Side-chain replacements in a minibinder against very short patch repair endonuclease

The target was very short patch repair endonuclease, a bacterial enzyme that nicks DNA at T:G mismatches. The site covered one face of a helix, the strand beside it and nearby loops, which a 63-residue minibinder approached mainly with its first and third helices. All structures and outcomes here were computed rather than measured, so real binding may differ.

Target sequence: MADCVSSDLRRRIMASIKAKDTRAELLVRRYLHRQGFRYRTNDRRLPGTPDIVLPKYRTVIFINGCFWHAHHGCSRYTLPTSNQEFWREKLAKNRERDQRTTALLLSQGWRVLVVWECELATRRLREETLSGLVNEIYNN

Starting binder: MSIIRRQIEVFRQMGYEVDEKDFQEWLKERNKAHVTEPAELYKLFAQFVVELIDNGELKKKPQ

Folding the sequences together gives this model.
Amino acid sequence: MADCVSSDLRRRIMASIKAKDTRAELLVRRYLHRQGFRYRTNDRRLPGTPDIVLPKYRTVIFINGCFWHAHHGCSRYTLPTSNQEFWREKLAKNRERDQRTTALLLSQGWRVLVVWECELATRRLREETLSGLVNEIYNN
Amino acid sequence: MSIIRRQIEVFRQMGYEVDEKDFQEWLKERNKAHVTEPAELYKLFAQFVVELIDNGELKKKPQ
Repeated sequence: MADCVSSDLRRRIMASIKAKDTRAELLVRRYLHRQGFRYRTNDRRLPGTPDIVLPKYRTVIFINGCFWHAHHGCSRYTLPTSNQEFWREKLAKNRERDQRTTALLLSQGWRVLVVWECELATRRLREETLSGLVNEIYNN
Repeated sequence: MSIIRRQIEVFRQMGYEVDEKDFQEWLKERNKAHVTEPAELYKLFAQFVVELIDNGELKKKPQ
């Protein structure tokens, strides 16, 4: 069945995306911990289950994979060569969900920050991105 | 202005155009141009975005 081969490929893509997201999450969390921040992770009580929640600063942080969250204008956001209409539709739905989630968090008075995986791609970028994130958390 | 600029960028990175000048005019129309408290501005900004969606005015950039 063509669907069996497609399903196996989809599973491998999703596993790869999941692994990268976990690494990016650890990089950000470890940095914030070293900086002395107290935070909660994966808070299911908030819209979109933000990866990091800093109640003292009324701030949530999402750590987004560029493909899965359709990072606009990013070279890492490239549709697979097969099933392009399926992926275009799926990623459009993800984008709309992210938009609704962000608006809902803002309506509850939360500041929303996003760290994209491409912003953590090299050691230099990680240093710039994470130091900038810390500065932004302090400057509300 | 700087308080909302990051939130506009978050929407822009999702592919949605949100104009800060339009938000400022929206605030003036509702006698809210004096609001400076961050949490209140986020709530007002969320209302503004929802109105854009409801009116079909939230512009979505092609990928």

The first step, Arg6Met + Lys43His, gave a large predicted loss. In the binder's first helix, Arg6 had formed a salt bridge with target Glu136 and a hydrogen bond to the backbone of target Val114, neither of which methionine can replicate. Lys43, in the third helix, had rested against target Ser107 and Gly109. The variant could not be placed reliably, and this step alone could not apportion the blame.

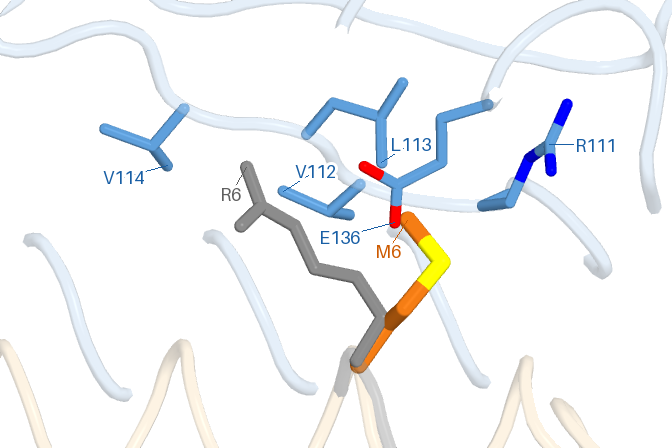
Arg6Met overlaid on the earlier pose near target Leu113, Val114 and Glu136, with the old side chain gray, the new one orange and target residues blue. Each close-up shows one of several predicted models, with close polar atoms joined by dashes; a bond that most other predictions lack is treated as absent in the text.

With Leu58Lys, predicted binding was sharply reduced. Leu58, in the binder's C-terminal loop, had only grazed target Gln99, yet the lysine variant had no dependable binding position. So slight a contact does not explain a loss of this size.

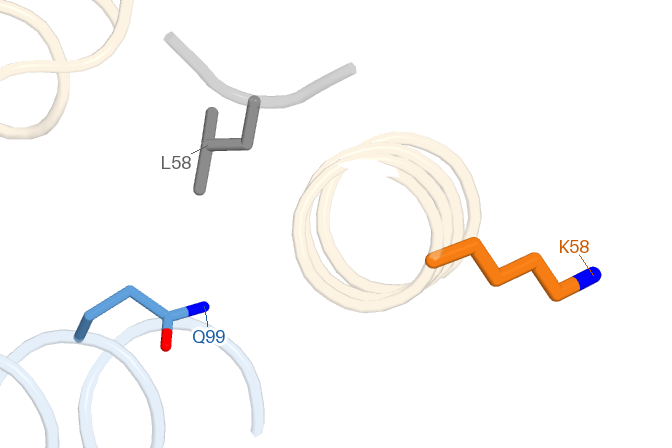
Leu58Lys overlaid on the earlier pose, beside target Gln99.

Phe11Tyr made the modelled interface deteriorate badly. The phenylalanine ring had reached from the first helix to target Gln99, Thr102 and Leu106, and with tyrosine no convincing complex emerged. The added hydroxyl may have lacked room or a hydrogen-bonding partner against the target helix.

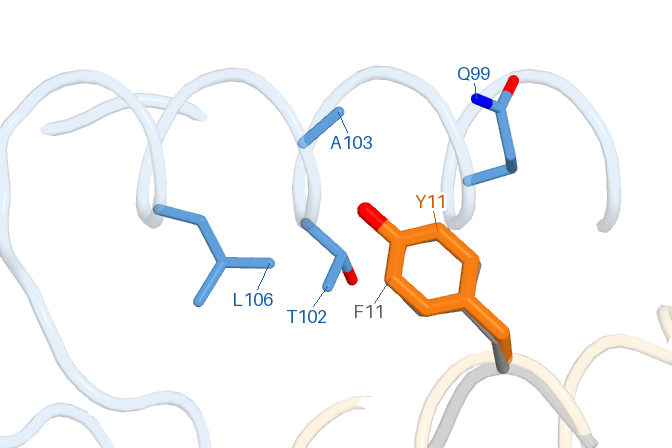
Phe11Tyr overlaid on the earlier pose, among target Gln99, Thr102, Ala103 and Leu106.

Pro62Arg brought a large predicted loss. Pro62, near the binder's C-terminus, had just brushed target His72, and the variant's placement was uncertain. Proline restricts the backbone and may have steadied the tail, but the contacts offer little explanation.

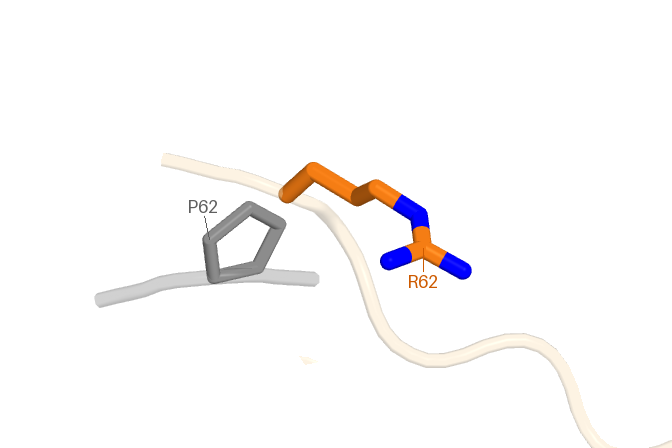
Pro62Arg overlaid on the earlier pose, with no target residue close enough to draw.

Val50Leu improved predicted binding and became the best design so far. Valine in the third helix had made no consistent contact, whereas leucine reached target Ala103. The longer hydrophobic side chain probably filled space above that small residue, outweighing the packing lost between binder Tyr42 and target Trp110.

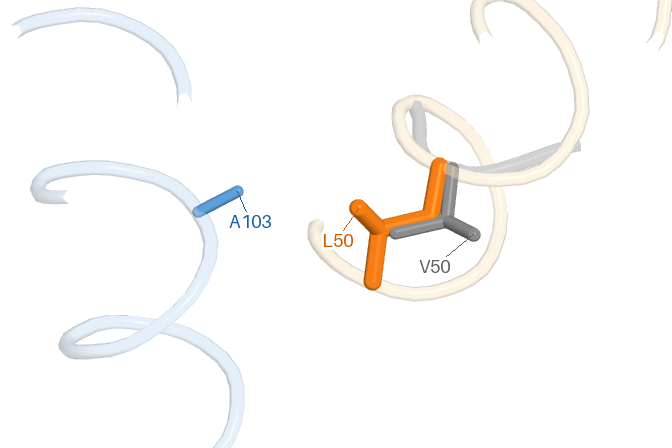
Val50Leu beside target Ala103.

Added to that design, Arg12Ser + Ala39Thr produced a large predicted gain, and both replacements were kept. Binder position 12 only skimmed target His72 before and after, while Thr39 in the third helix lay against target Gly109 as alanine had. In the binder's tail, Pro62 gained a backbone hydrogen bond to target His72, and Gln63 lost contact with target Tyr77. Threonine may cover the target loop more fully, but these modest shifts do not clearly explain the gain, and neither replacement was tested alone.

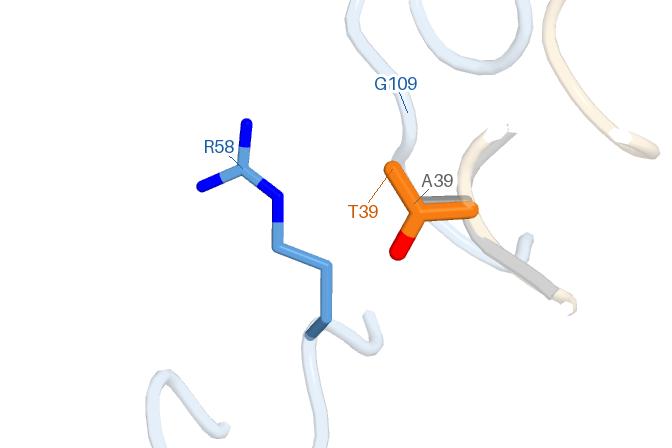
Ala39Thr with target Arg58 and Gly109.

The modelled interface deteriorated greatly with Ala46Leu. Alanine in the third helix had sat against target Leu106 and Ser107. The leucine variant adopted a different pose, with the new side chain on target Ile13, Ser16 and Ile17. This suggests that the original site left too little room for a bulky residue.

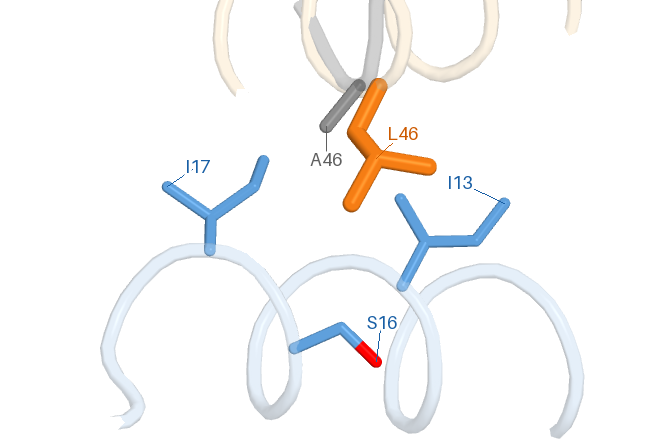
Ala46Leu near target Ile13, Ser16 and Ile17, with the old binder overlaid on the new pose.

Gln7Val reduced predicted binding severely. From the first helix, glutamine had touched target Leu106 and Val112 and hydrogen-bonded to the Val112 backbone. Valine is shorter and has no polar group to offer the target strand, which may be why the variant found no reliable position.

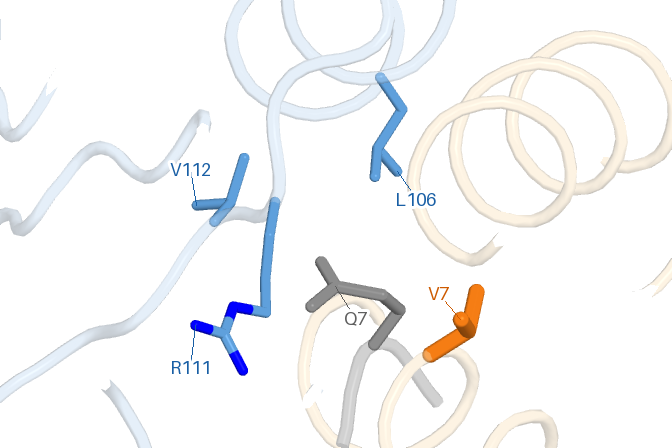
Gln7Val overlaid on the earlier pose, near target Leu106, Arg111 and Val112.

Met14Ala led to a large predicted loss. The long, flexible methionine of the first helix had stretched across target Asp98, Gln99 and Thr102. Alanine probably left that part of the target helix uncovered, and the resulting complex was too uncertain to interpret.

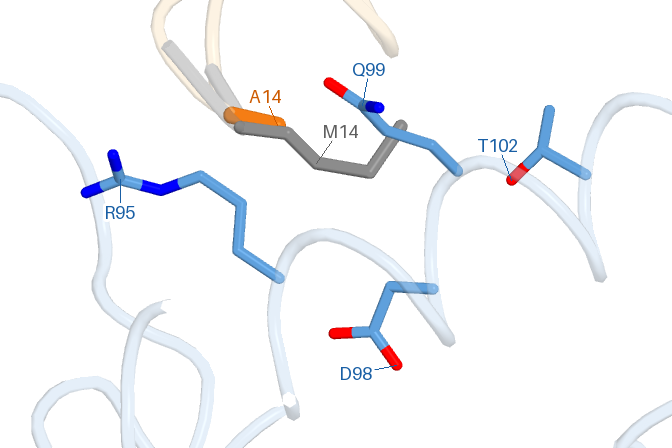
Met14Ala with target Arg95, Asp98, Gln99 and Thr102.

After Arg6Val + Lys43Gln, predicted binding was much reduced. Binder Val6 hardly reached target Leu113 and Glu136, and arginine's salt bridge and hydrogen bond were gone. Binder Gln43 still lay against target Ser107 and Gly109 and added a hydrogen bond to the Ser107 backbone. The contacts make position 6 the likelier cause, although the paired replacements leave that unproven.

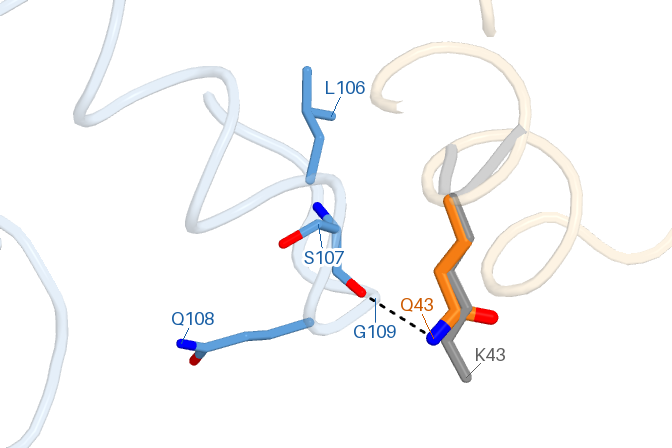
Lys43Gln beside target Leu106, Ser107, Gln108 and Gly109.

Gln13Gly + Lys21Asp resulted in a predicted loss. Glycine in the first helix preserved the backbone-to-backbone hydrogen bond with target His72 but gave up the packing and hydrogen bond with target Trp116. Position 21, in the binder's second helix, had no lasting target contact in either form. Losing Trp116 is a plausible cause, though either replacement could also have affected the binder's own helices.

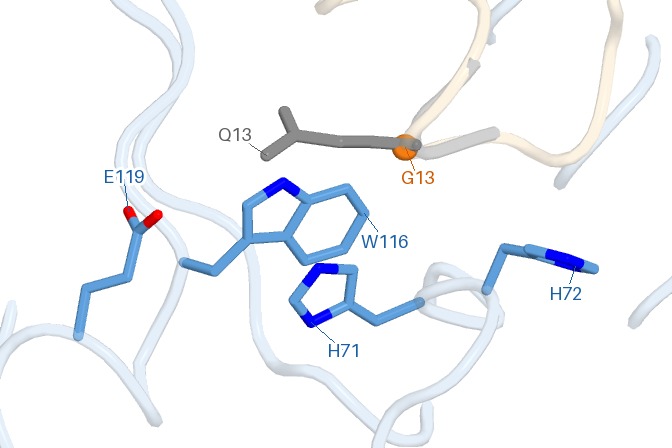
Gln13Gly with target His71, His72, Trp116 and Glu119.

Lys43His, this time alone, made the modelled interface deteriorate sharply. Lysine had lain along target Ser107 and Gly109, and with histidine the binder could not be positioned with confidence. A rigid ring may fit the end of the target helix less well than flexible lysine or glutamine, both of which made those contacts. Histidine could therefore have contributed to the loss in the first step.

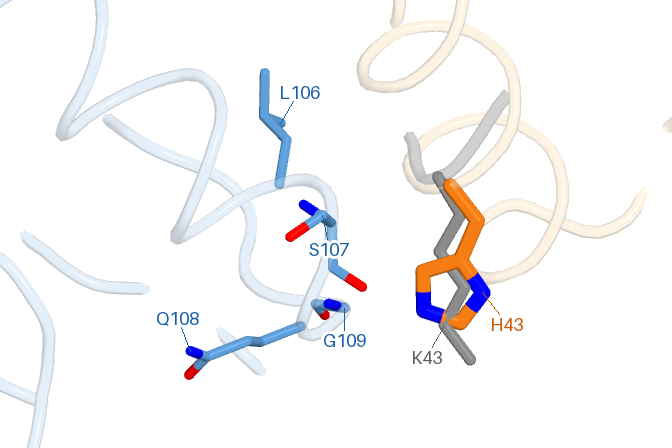
Lys43His beside target Leu106, Ser107, Gln108 and Gly109.

Ala46Gly yielded a predicted gain and was carried forward. Glycine made only faint contact with target Ala103, Leu106 and Ser107, but binder Phe11 and Val49 now reached target Ala103, and binder Lys43 reached target Gln108. In exchange, binder Gln7 and Met14 lost their packing on target Val112 and Gln99, respectively. Glycine usually costs helix stability, but here removing the methyl group seems to have let the helices settle closer, consistent with the loss seen for leucine.

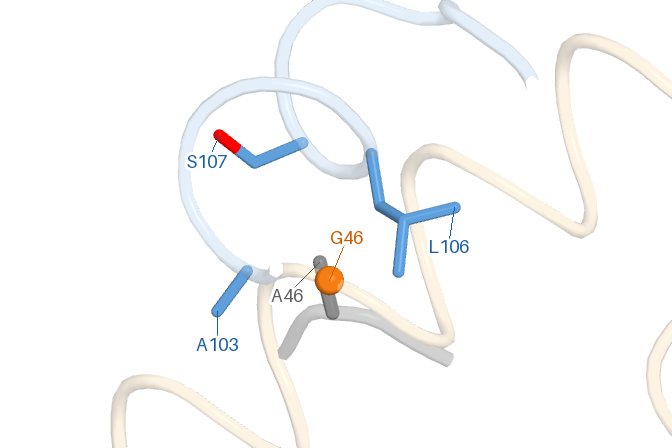
Ala46Gly facing target Ala103, Leu106 and Ser107.

Gln13Asn left predicted binding essentially unchanged and was not kept. The shorter amide lost the hydrogen bond to target Trp116 but still leaned on its ring and retained the backbone bond to target His72. The side-chain hydrogen bond thus appeared dispensable while the packing remained.

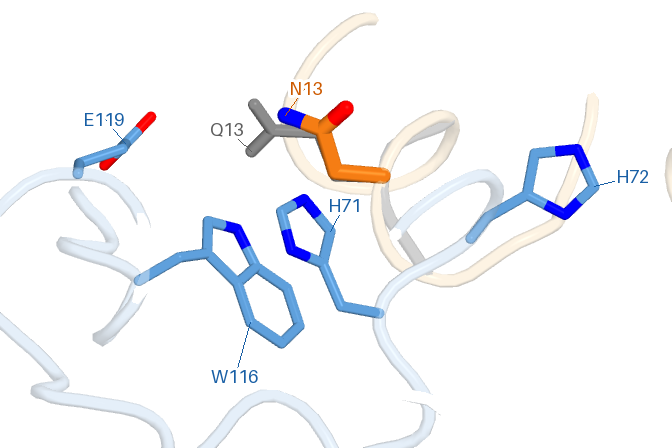
Gln13Asn with target His71, His72, Trp116 and Glu119.

Asp54Ala made no appreciable difference to predicted binding, so aspartate stayed. The replacement removed a salt bridge from the third helix to target Arg100, while binder Gln7 regained its packing on target Val112. Salt bridges that compete with water often contribute little, which may apply here.

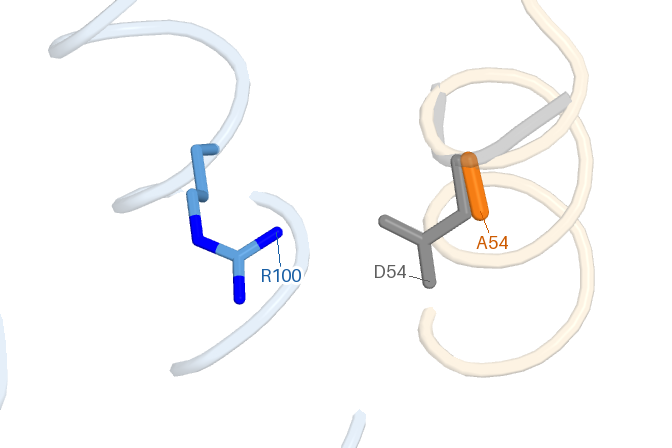
Asp54Ala opposite target Arg100.

With Phe11Asn + Lys43Arg, predicted binding was about the same, and the best design so far stood. Binder Asn11 traded the ring's broad packing for a hydrogen bond to target Gln99, while binder Tyr16 lost its own bond to that residue. Binder Arg43 kept the backbone bond to target Leu106 and the contacts with Ser107 and Gly109, but brought its positive charge near target Arg58. The two effects may have offset each other. An aromatic ring at position 11 was not essential in this setting, so tyrosine's problem was more likely fit than polarity alone.

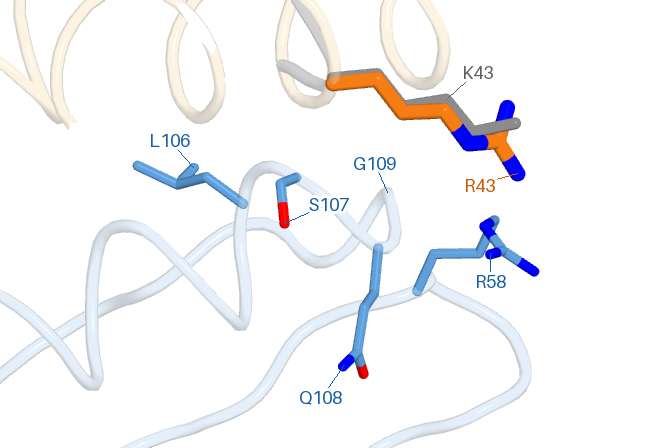
Lys43Arg with target Arg58, Leu106, Ser107 and Gly109.

Gln13Ser gave neither a clear predicted gain nor a loss and was not adopted. Despite its size, serine both touched and hydrogen-bonded to target Trp116, and the backbone bond to target His72 persisted. Alongside asparagine and glycine, this suggests that reaching the tryptophan mattered more than side-chain length.

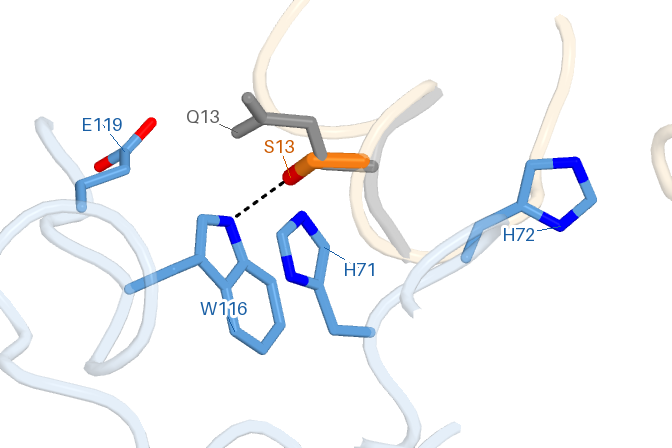
Gln13Ser with target His71, His72, Trp116 and Glu119.

Predicted binding held roughly level with Asp54Thr, which was not retained. Threonine lost the salt bridge to target Arg100 and formed no stable contact in its place. As with alanine, the charge pair seemed to add little.

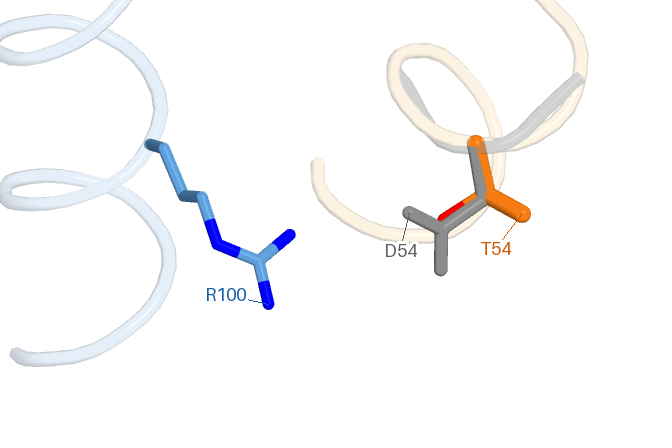
Asp54Thr opposite target Arg100.

Lys60Ser left predicted binding about where it was, and lysine remained. This residue in the binder's tail had been near the like charge of target Arg95 in the starting design. By this step neither lysine nor serine made a persistent contact, so there was probably little repulsion to relieve.

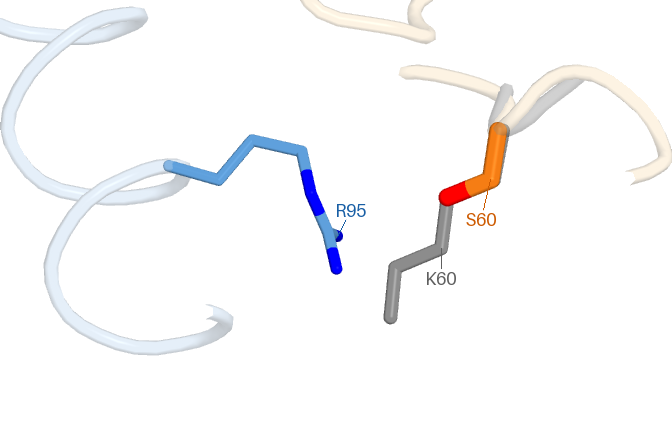
Lys60Ser with target Arg95.

The best design overall carried Arg12Ser + Ala39Thr + Ala46Gly + Val50Leu. It showed a large predicted gain over the start, and its interface was modelled with confidence.

Final binder: MSIIRRQIEVFSQMGYEVDEKDFQEWLKERNKAHVTEPTELYKLFGQFVLELIDNGELKKKPQ

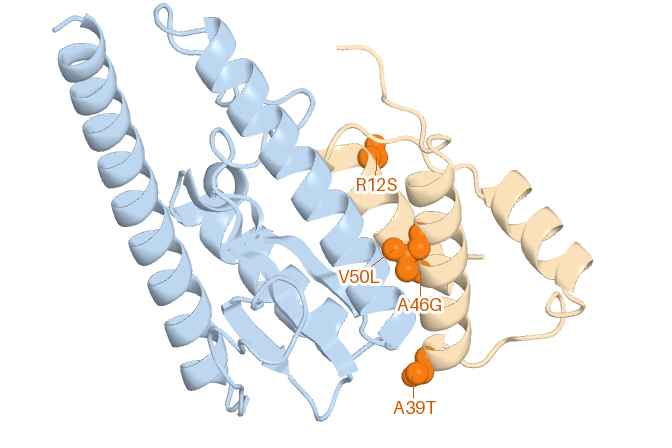
The whole final complex, with the target pale blue, the binder pale orange and side chains that differ from the start as orange spheres.

Against this target, the predictions favored a first helix that offers polar groups to the target strand and packing to the target helix. That meant binder Arg6 paired with target Glu136 (though it was never replaced alone), binder Gln7 bonded to the backbone of target Val112, and a long side chain such as Met14 over target Asp98. Position 13 accepted glutamine, asparagine or serine, all of which reached target Trp116. Position 11 suited phenylalanine, with asparagine tolerated alongside Arg43.

On the third helix, the predictions favored a close fit around target Ala103, Leu106 and Ser107, with glycine at binder position 46, leucine at 50 and a flexible side chain such as lysine at 43. Binder Tyr42 and Phe45 also covered target Leu106 but were never varied. Ser12 and Thr39 were favored as a pair, while the charges at 54 and 60 appeared optional. The replacements to avoid, by these predictions, were bulk at 46, histidine at 43, tyrosine at 11, short nonpolar residues at 7 or 14, and positive side chains in place of binder Leu58 or Pro62.